Reading a Binder for FliS, One Mutation at a Time

The surface this binder covers is mostly a greasy groove between helices. On the target, L12, V16, L24, I25, M28, L81, L84, Y87, L110, V113, V114 and W118 give it an oily floor. Charged residues sit around it: D76 and E109 are acidic, K13 and K57 basic. Near S68, L69 and D70, the target also offers exposed backbone that can hydrogen-bond.

The target is FliS, the flagellar export chaperone, here from Pseudomaricurvus. In bacteria, FliS holds flagellin subunits before they are exported.

The target sequence: MKGPELYRQIDLKAKVYSASPHQLIALMYEGVLTSLAEARQAMESNQLSAKGQHITKAITILSGLRESLDLSIESDFPHNLDNLYDYMQRRLLQASTEMDVSMIEEVSELLLVVKSGWDQIKPQRPESR

The binder is a small protein of three helices. Helix 1 lies near the target's D76, N80, L84 and Y87. Helix 2 runs along the groove, and a loop leads from it past S68 to helix 3, which rests near L12, K13 and V16.

The starting binder sequence: MSRRRRLRRRFERALENPSNPEELREVLREMVEQNIEDFEKVQNPPTDIALRAMLGIDDEEEQ

Backbone model:
């Protein structure tokens, strides 16, 4: 029953399970960006079912990012991130309803800014010496 | 009155005015840069939700 496609699914699960905390977040950002690119392509090809699936996946990953924020920290930053992810989710729903590719691109560009900052937190921290 | 408070207010205003996406992107860049050392502390990895999001959405098996 389980052919090569199952191996790819099992491999993905293993990669996610073994990822460091930093790598897992990076994979989630990449997952959103990939789903948005697929949604844009589906919208341009008028594939409404595929578009809906890709938008839903992006929104779901964003929910995971939001649920994992530490909002108990006395700082504006986690609250600002939560508001940003919420805006992205609302914008993606609007993009899907209006079939507006530019809103997909807007969210992608915002997420790239966030991801660029996350990627700067590489294992070469000065304190690790 | 602080630089962080001014940035927060700019960010909130940019989110309220979606017709200016370039401003939101610029303010976001500044916000992330100012908080880069705290980013790992505030953004924790979800263990189960991320897994389900990346795997479960691809599986529309009778749920």
């Amino acid at each position: 029953m389980k052919g090569p496609e199952l191996y790819r699914q099992i491999d993905l699960k293993a990669k996610v399970y073994s990822a460091s905390p930093h790598q897992l977040i990076a994979l989630m950002y990449e997952g959103v960006l990939t789903s948005l690119a697929e949604a844009r392509q589906a919208m341009e090809s008028n594939q409404l079912s595929a578009k809906g699936q890709h938008i839903t996946k992006a929104i779901t990953i964003l929910s995971g990012l939001r649920e994992s924020l530490d909002l108990s920290i006395e700082s504006d930053f986690p609250h600002n991130l939560d508001n940003l992810y919420d805006y992205m989710q609302r914008r993606l729903l609007q993009a899907s309803t209006e079939m507006d590719v530019s809103m997909i691109e807007e969210v992608s560009e915002l997420l790239l800014v966030v991801k660029s900052g996350w990627d700067q937190i590489k294992p070469q921290r000065p304190e690790s010496r | 009155m602080s630089r962080r408070r001014r940035l927060r207010r700019r960010f909130e205003r940019a989110l309220e005015n979606p017709s200016n996406p370039e401003e939101l992107r610029e303010v976001l860049r500044e916000m992330v840069e100012q908080n880069i050392e705290d980013f790992e502390k505030v953004q924790n990895p979800p263990t189960d939700i991320a897994l389900r999001a990346m795997l479960g959405i691809d599986d529309e098996e009778e749920q």

Every structure here is a model, and every effect on binding is a prediction drawn from such models, not a measurement. Each round changes the best design so far, the incumbent, and compares the result with it.

Is the binder with R29K and N35M a better binder than the incumbent? Both residues are on helix 2. R29 lies against the target's V113, and N35 against its F77. No: it is predicted to be a much poorer binder, and the incumbent stays. K29 makes only loose contact with V113, while M35 still rests on F77. Elsewhere, the binder's V32 gains G117 and I36 loses I121. These modest shifts don't explain so large a drop, and the two mutations can't be separated here.

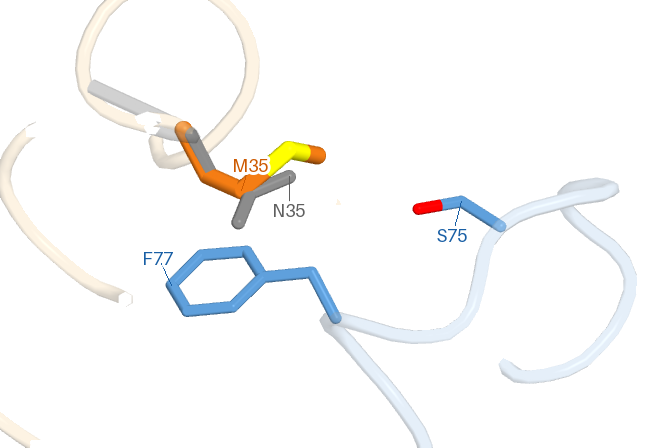
N35M with the old side chain in gray, the new one in orange and the target's S75 and F77 in blue. Only one of the repeated predictions is pictured each time, with dashes for its possible hydrogen bonds; the text follows the consensus of the predictions, so the two can differ.

How would you characterise the effect of A53L on binding? A53 is on helix 3 and has no lasting contact with the target. Neutral: predicted binding is about the same, so the incumbent stays. L53 does reach the target's T60, but T60 is partly polar, so a greasy leucine probably gains little there.

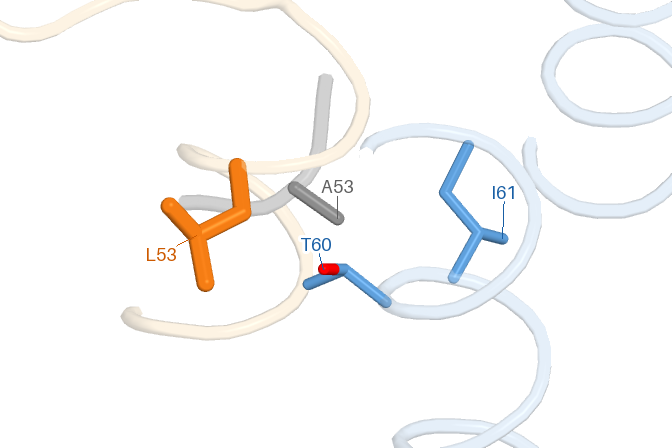
A53L beside the target's T60 and I61.

How would N35V, alone this time, change the binder's engagement with the target? In the incumbent, N35 still rests on the target's F77. The prediction is that it weakens engagement severely, and the incumbent stays. The modelling doesn't settle on a trustworthy placement for this variant, so there are no new contacts to interpret. Asparagine is polar, while valine and the earlier methionine are not, so a polar side chain may matter here. The contacts don't show why.

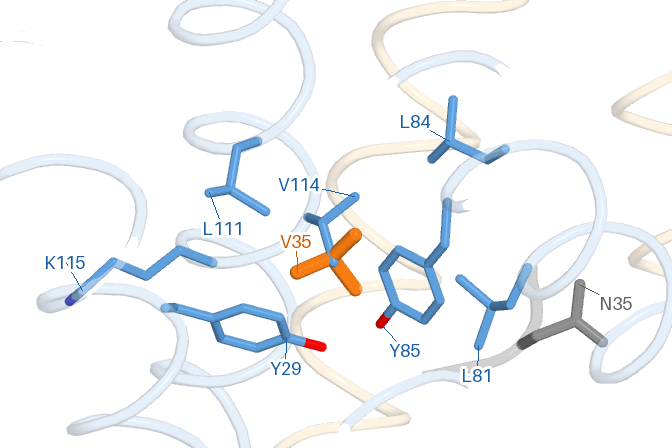
N35V, laid onto the earlier design's pose, with the target's Y29, L81, L84, Y85, L111, V114 and K115.

Is K41Y likely to strengthen binding? K41 is near the end of helix 2, only loosely near the target's D70 and I73. Probably not; the prediction is neutral, and the incumbent stays. Y41 hovers near the same two residues just as loosely, which fits a position at the margin of the interface.

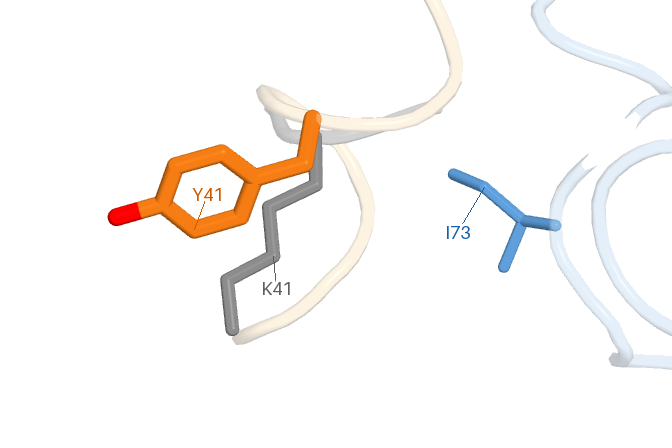
K41Y near the target's I73.

Does R52Y retain, exceed or fall short of the incumbent's binding? R52 is on helix 3 and has no steady contact with the target. It is predicted to exceed it, so R52Y is carried forward and this design becomes the incumbent. Y52 lies against the target's K13 and V16, and the backbone of the binder's L55 now hydrogen-bonds to K57. R25 and R29 both lose their contact with V113. The likely gain is that a large aromatic side chain covers target surface that the arginine left alone.

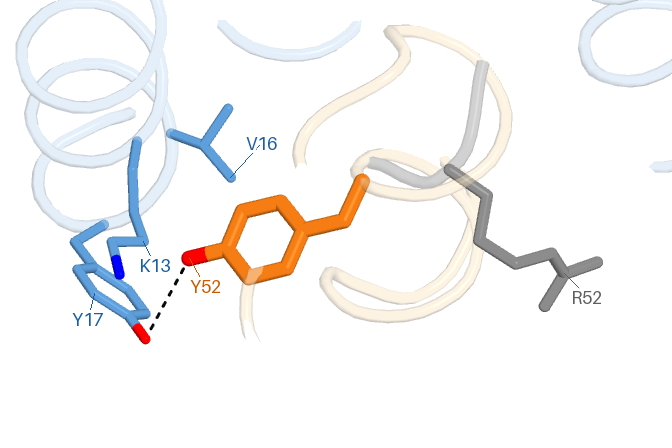
R52Y beside the target's K13, V16 and Y17.

Next, K41L and P45D together: is this a better binder than the new incumbent? K41 is still only loosely near D70 and I73. P45, in the loop after helix 2, nestles among the target's P21, L24 and I25. No, it is predicted to be far poorer, and the incumbent stays. L41 is loosely near I73 alone, and D45 holds nothing steadily. Nearby, Q43 loses its hydrogen bonds to Y85 and to the backbone of L65, along with its packing on L69, and bonds to S68 instead. N44 picks up the backbone of L69 and touches D70. A charged aspartate is probably a poor fit for the greasy spot P45 filled, though L41 may share the blame.

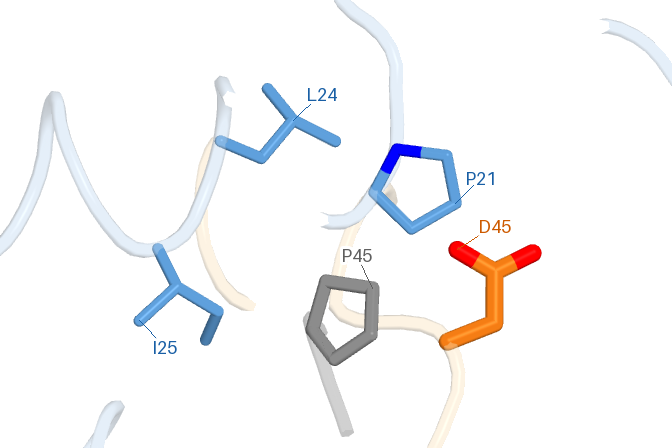
P45D beside the target's P21, L24 and I25.

What effect do E12R and D48R have on binding? E12, on helix 1, has no steady contact with the target. D48, at the start of helix 3, lies against V16. Neutral, by prediction: binding is about the same, and the incumbent stays. R12 is as unattached as E12 was. R48 keeps V16 and adds side-chain hydrogen bonds to the backbone of V16, Y17 and A19. Why these bonds bring no gain isn't clear from the contacts.

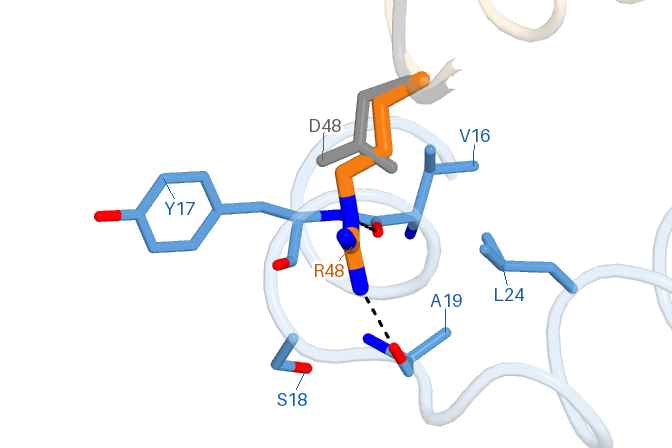
D48R beside the target's V16, Y17, S18, A19 and L24.

How would F11A and L28I together change the binder's engagement? F11, on helix 1, covers the target's N80 and L84. L28, in the middle of helix 2, touches L84, L110, V113 and V114. They are predicted to weaken it, and the incumbent stays. A11 reaches nothing steadily, and I28 keeps L84 and L110 but loses both valines, although R29 regains V113. Alanine is probably too small to fill the space phenylalanine did. The share of the loss due to each mutation remains unknown.

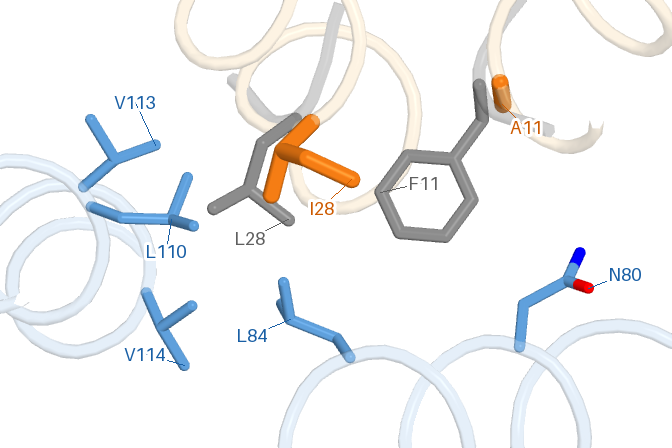
F11A and L28I beside the target's N80, L84, L110, V113 and V114.

Are Y52I and I57V likely to strengthen binding? Y52 rests on the target's K13 and V16, and I57, in the tail after helix 3, on L12 and K13. Probably not; the prediction is neutral, and the incumbent stays. I52 keeps both of tyrosine's neighbours, while V57 is only loosely near Q9. N44 also lets go of S68, and M54 of T60. Isoleucine is bulky and greasy too, which may be why it can stand in for tyrosine.

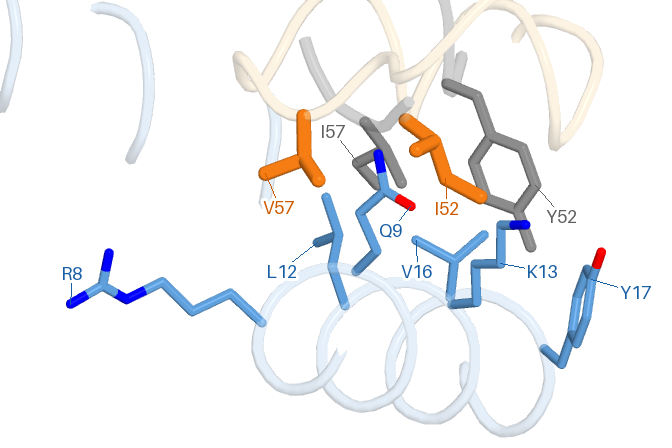
Y52I and I57V beside the target's R8, Q9, L12, K13, V16 and Y17.

Does D48R by itself retain, exceed or fall short of the incumbent's binding? D48 still touches only V16. It is predicted to retain it, with no clear change, so the incumbent stays. R48 again bonds to the backbone of V16, Y17 and A19, and now lies against V16, Y17 and L24. Y52 gains a hydrogen bond to the backbone of K13, and R29 touches V113. As before, the contacts look richer without a predicted benefit, a useful warning against judging a design by its contacts alone.

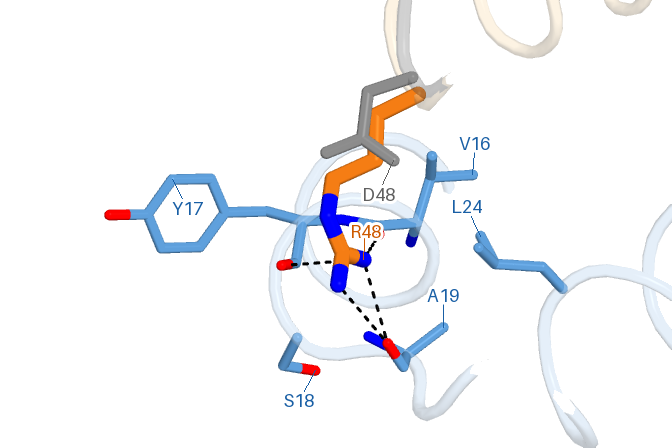
D48R, as a single mutation, beside the target's V16, Y17, S18, A19 and L24.

Is the version with L24A and R25Q a better binder than the incumbent? Both residues are on helix 2. L24 covers the target's Y87 and L110; R25 forms a salt bridge with E109 and lies along L110. No, it is predicted to be poorer, and the incumbent stays. A24 is only loosely near L110, and Q25 loosely near E109, L110 and V113. P18 gains contact with the target's R91. Glutamine has no charge to pair with E109, and alanine is much smaller than leucine; either could account for the loss.

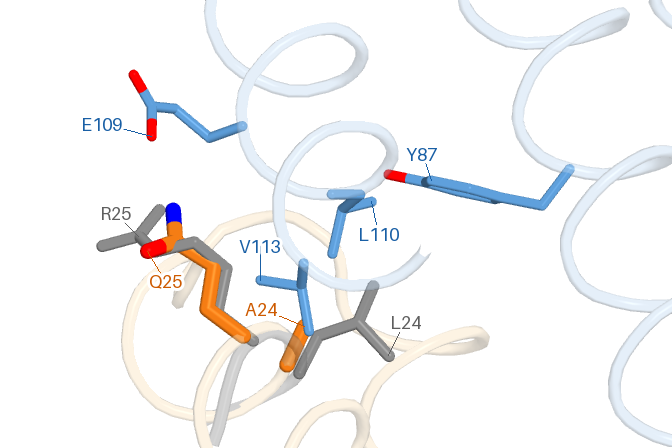
L24A and R25Q beside the target's Y87, E109, L110 and V113.

Now characterise N44R with Y52R. N44, in the loop, pairs backbone to backbone with the target's S68, and its side chain also bonds to S68's backbone. Y52 rests on K13 and V16. The predicted effect is neutral, and the incumbent stays. R44 keeps the backbone pairing, loses the side-chain bond and touches D70. R52 moves to Y17, with a hydrogen bond. V42 loses I73, and the backbone bonds from L55 to K57 and from G56 to Q9 disappear. The long arginines probably make up for what is lost by finding other partners.

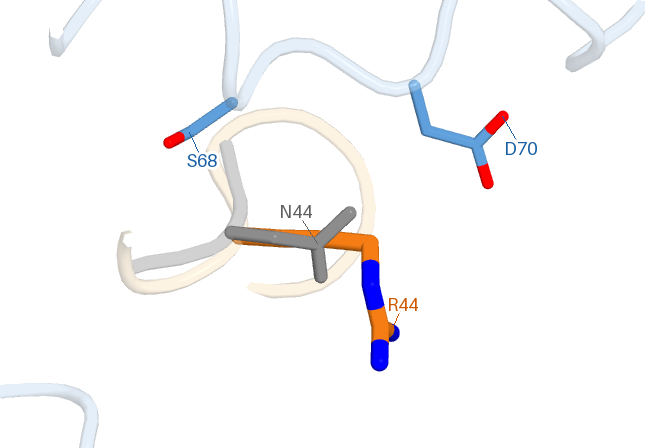
N44R beside the target's S68 and D70.

How would K41G and L55K change engagement? K41 is loosely near D70 and I73. L55, on helix 3, lies against the target's L12 and I61, while its backbone bonds to K57. They are predicted to weaken it greatly, and the incumbent stays. G41 pairs with D70 through the backbone, but K55 is only loosely near Q9 and K57. The whole binder shifts: E40 trades W118 and I121 for S75, and I36 trades I121 for Q120. A lysine near the target's own K57 probably meets like charge where leucine had greasy neighbours, but K41G may contribute too.

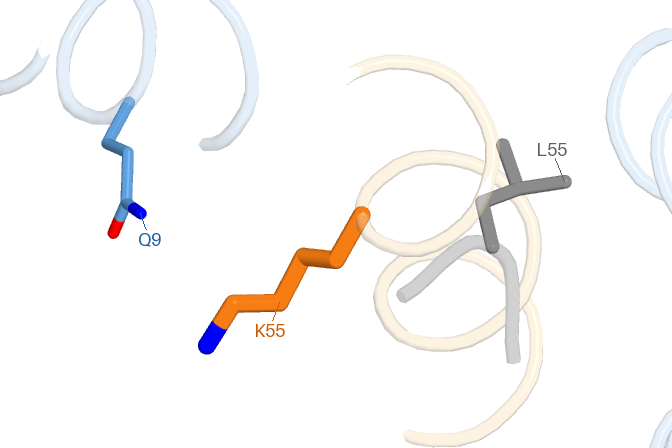
L55K near the target's Q9, with the old binder laid onto the new pose.

Is L15V likely to strengthen binding? L15, on helix 1, lies against the target's N83 and Y87. No, it probably weakens it, and the incumbent stays. V15 keeps Y87 but loses N83, and in the loop N44 loses its contact with S68. Valine is smaller than leucine and probably fills this spot less well. With only one mutation, the predicted loss can be traced to this position.

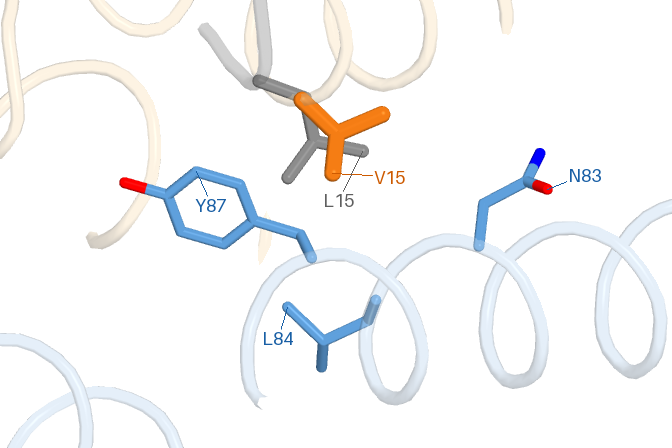
L15V beside the target's N83, L84 and Y87.

Do L55M and I57P retain, exceed or fall short of the incumbent's binding? L55 touches L12 and I61 and bonds to K57 through its backbone; I57 touches L12 and K13. They are predicted to fall far short, and the incumbent stays. M55 keeps only the backbone bond, and P57 holds nothing steadily. Q43 swaps the backbone of L65 for Y29, N44 loses S68 and L51 loses L24, while P46 gains S68 and I49 gains M28. V57 gave up the same packing earlier at no predicted cost, so that loss alone is probably not the whole story. Neither mutation can be singled out.

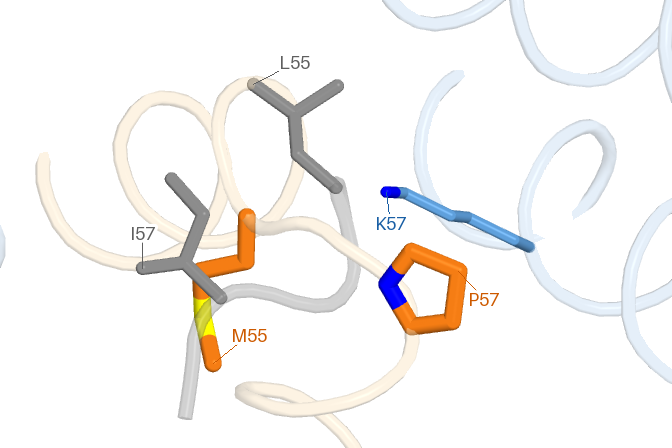
L55M and I57P near the target's K57, with the old binder laid onto the new pose.

Is the version with R8S and D48R a better binder than the incumbent? R8, on helix 1, forms a salt bridge with the target's D76; D48 touches V16. Yes, it is predicted to be the better binder, so both mutations are carried forward. S8 still touches D76 and hydrogen-bonds to N80, while the binder's R5 takes over the salt bridge. E12 now bonds to N80 and N83. R48 makes its familiar bonds to the backbone of V16, Y17 and A19, and M54 loses T60. D48R alone was neutral, so R8S probably matters, alone or in combination; it was never tried by itself. A likely reason is that the smaller serine leaves D76 free to pair with R5.

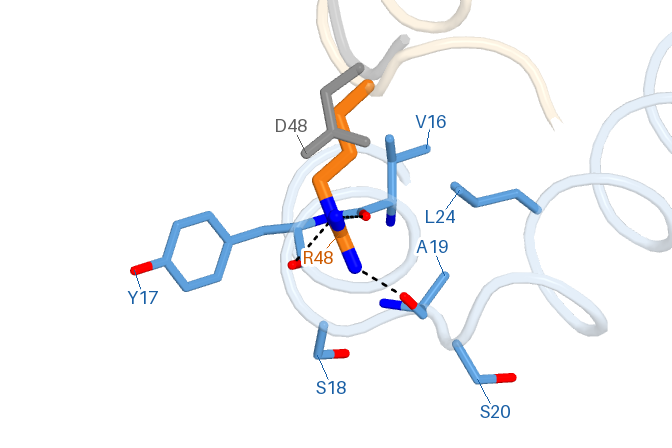
D48R beside the target's V16, Y17, S18, A19, S20 and L24.

That design is the overall best. It carries R52Y, R8S and D48R, and is predicted to bind far better than the starting binder.

The final binder sequence: MSRRRRLSRRFERALENPSNPEELREVLREMVEQNIEDFEKVQNPPTRIALYAMLGIDDEEEQ

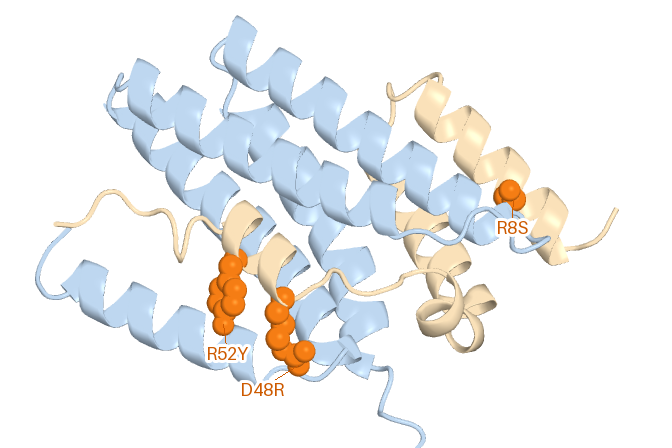
The whole final complex, with the target in pale blue, the binder in pale orange and the side chains that differ from the start as orange spheres.

What does this target want from a binder? The predictions favor large greasy side chains along the groove. Leucine at 15 is the clearest case, since valine alone costs binding there. F11, L24 and L28 point the same way, though each was changed only alongside another residue. Keep L55 as well: lysine and methionine both appeared in much weaker designs, each with a companion mutation. P45 suits its greasy pocket, and aspartate there is best avoided.

Polar and charged residues matter in particular places. Keep N35, because valine alone is predicted to be very damaging and methionine appeared in another poor design. A positive charge at 25 suits the target's E109, and one at either 8 or 5 can serve D76.

Helix 3 allows more freedom. Tyrosine at 52 beats the original arginine, yet isoleucine and arginine each held level when paired with another mutation. Position 48 accepts aspartate or arginine, with arginine in the best design. Position 53 tolerates leucine, and 41, on helix 2, tolerates tyrosine. At 57, valine was harmless in its pair, while proline appeared only in a design that lost badly.

Above all, avoid shrinking the greasy side chains that fill the groove or putting charge where they belong, and don't assume that an extra contact means better binding.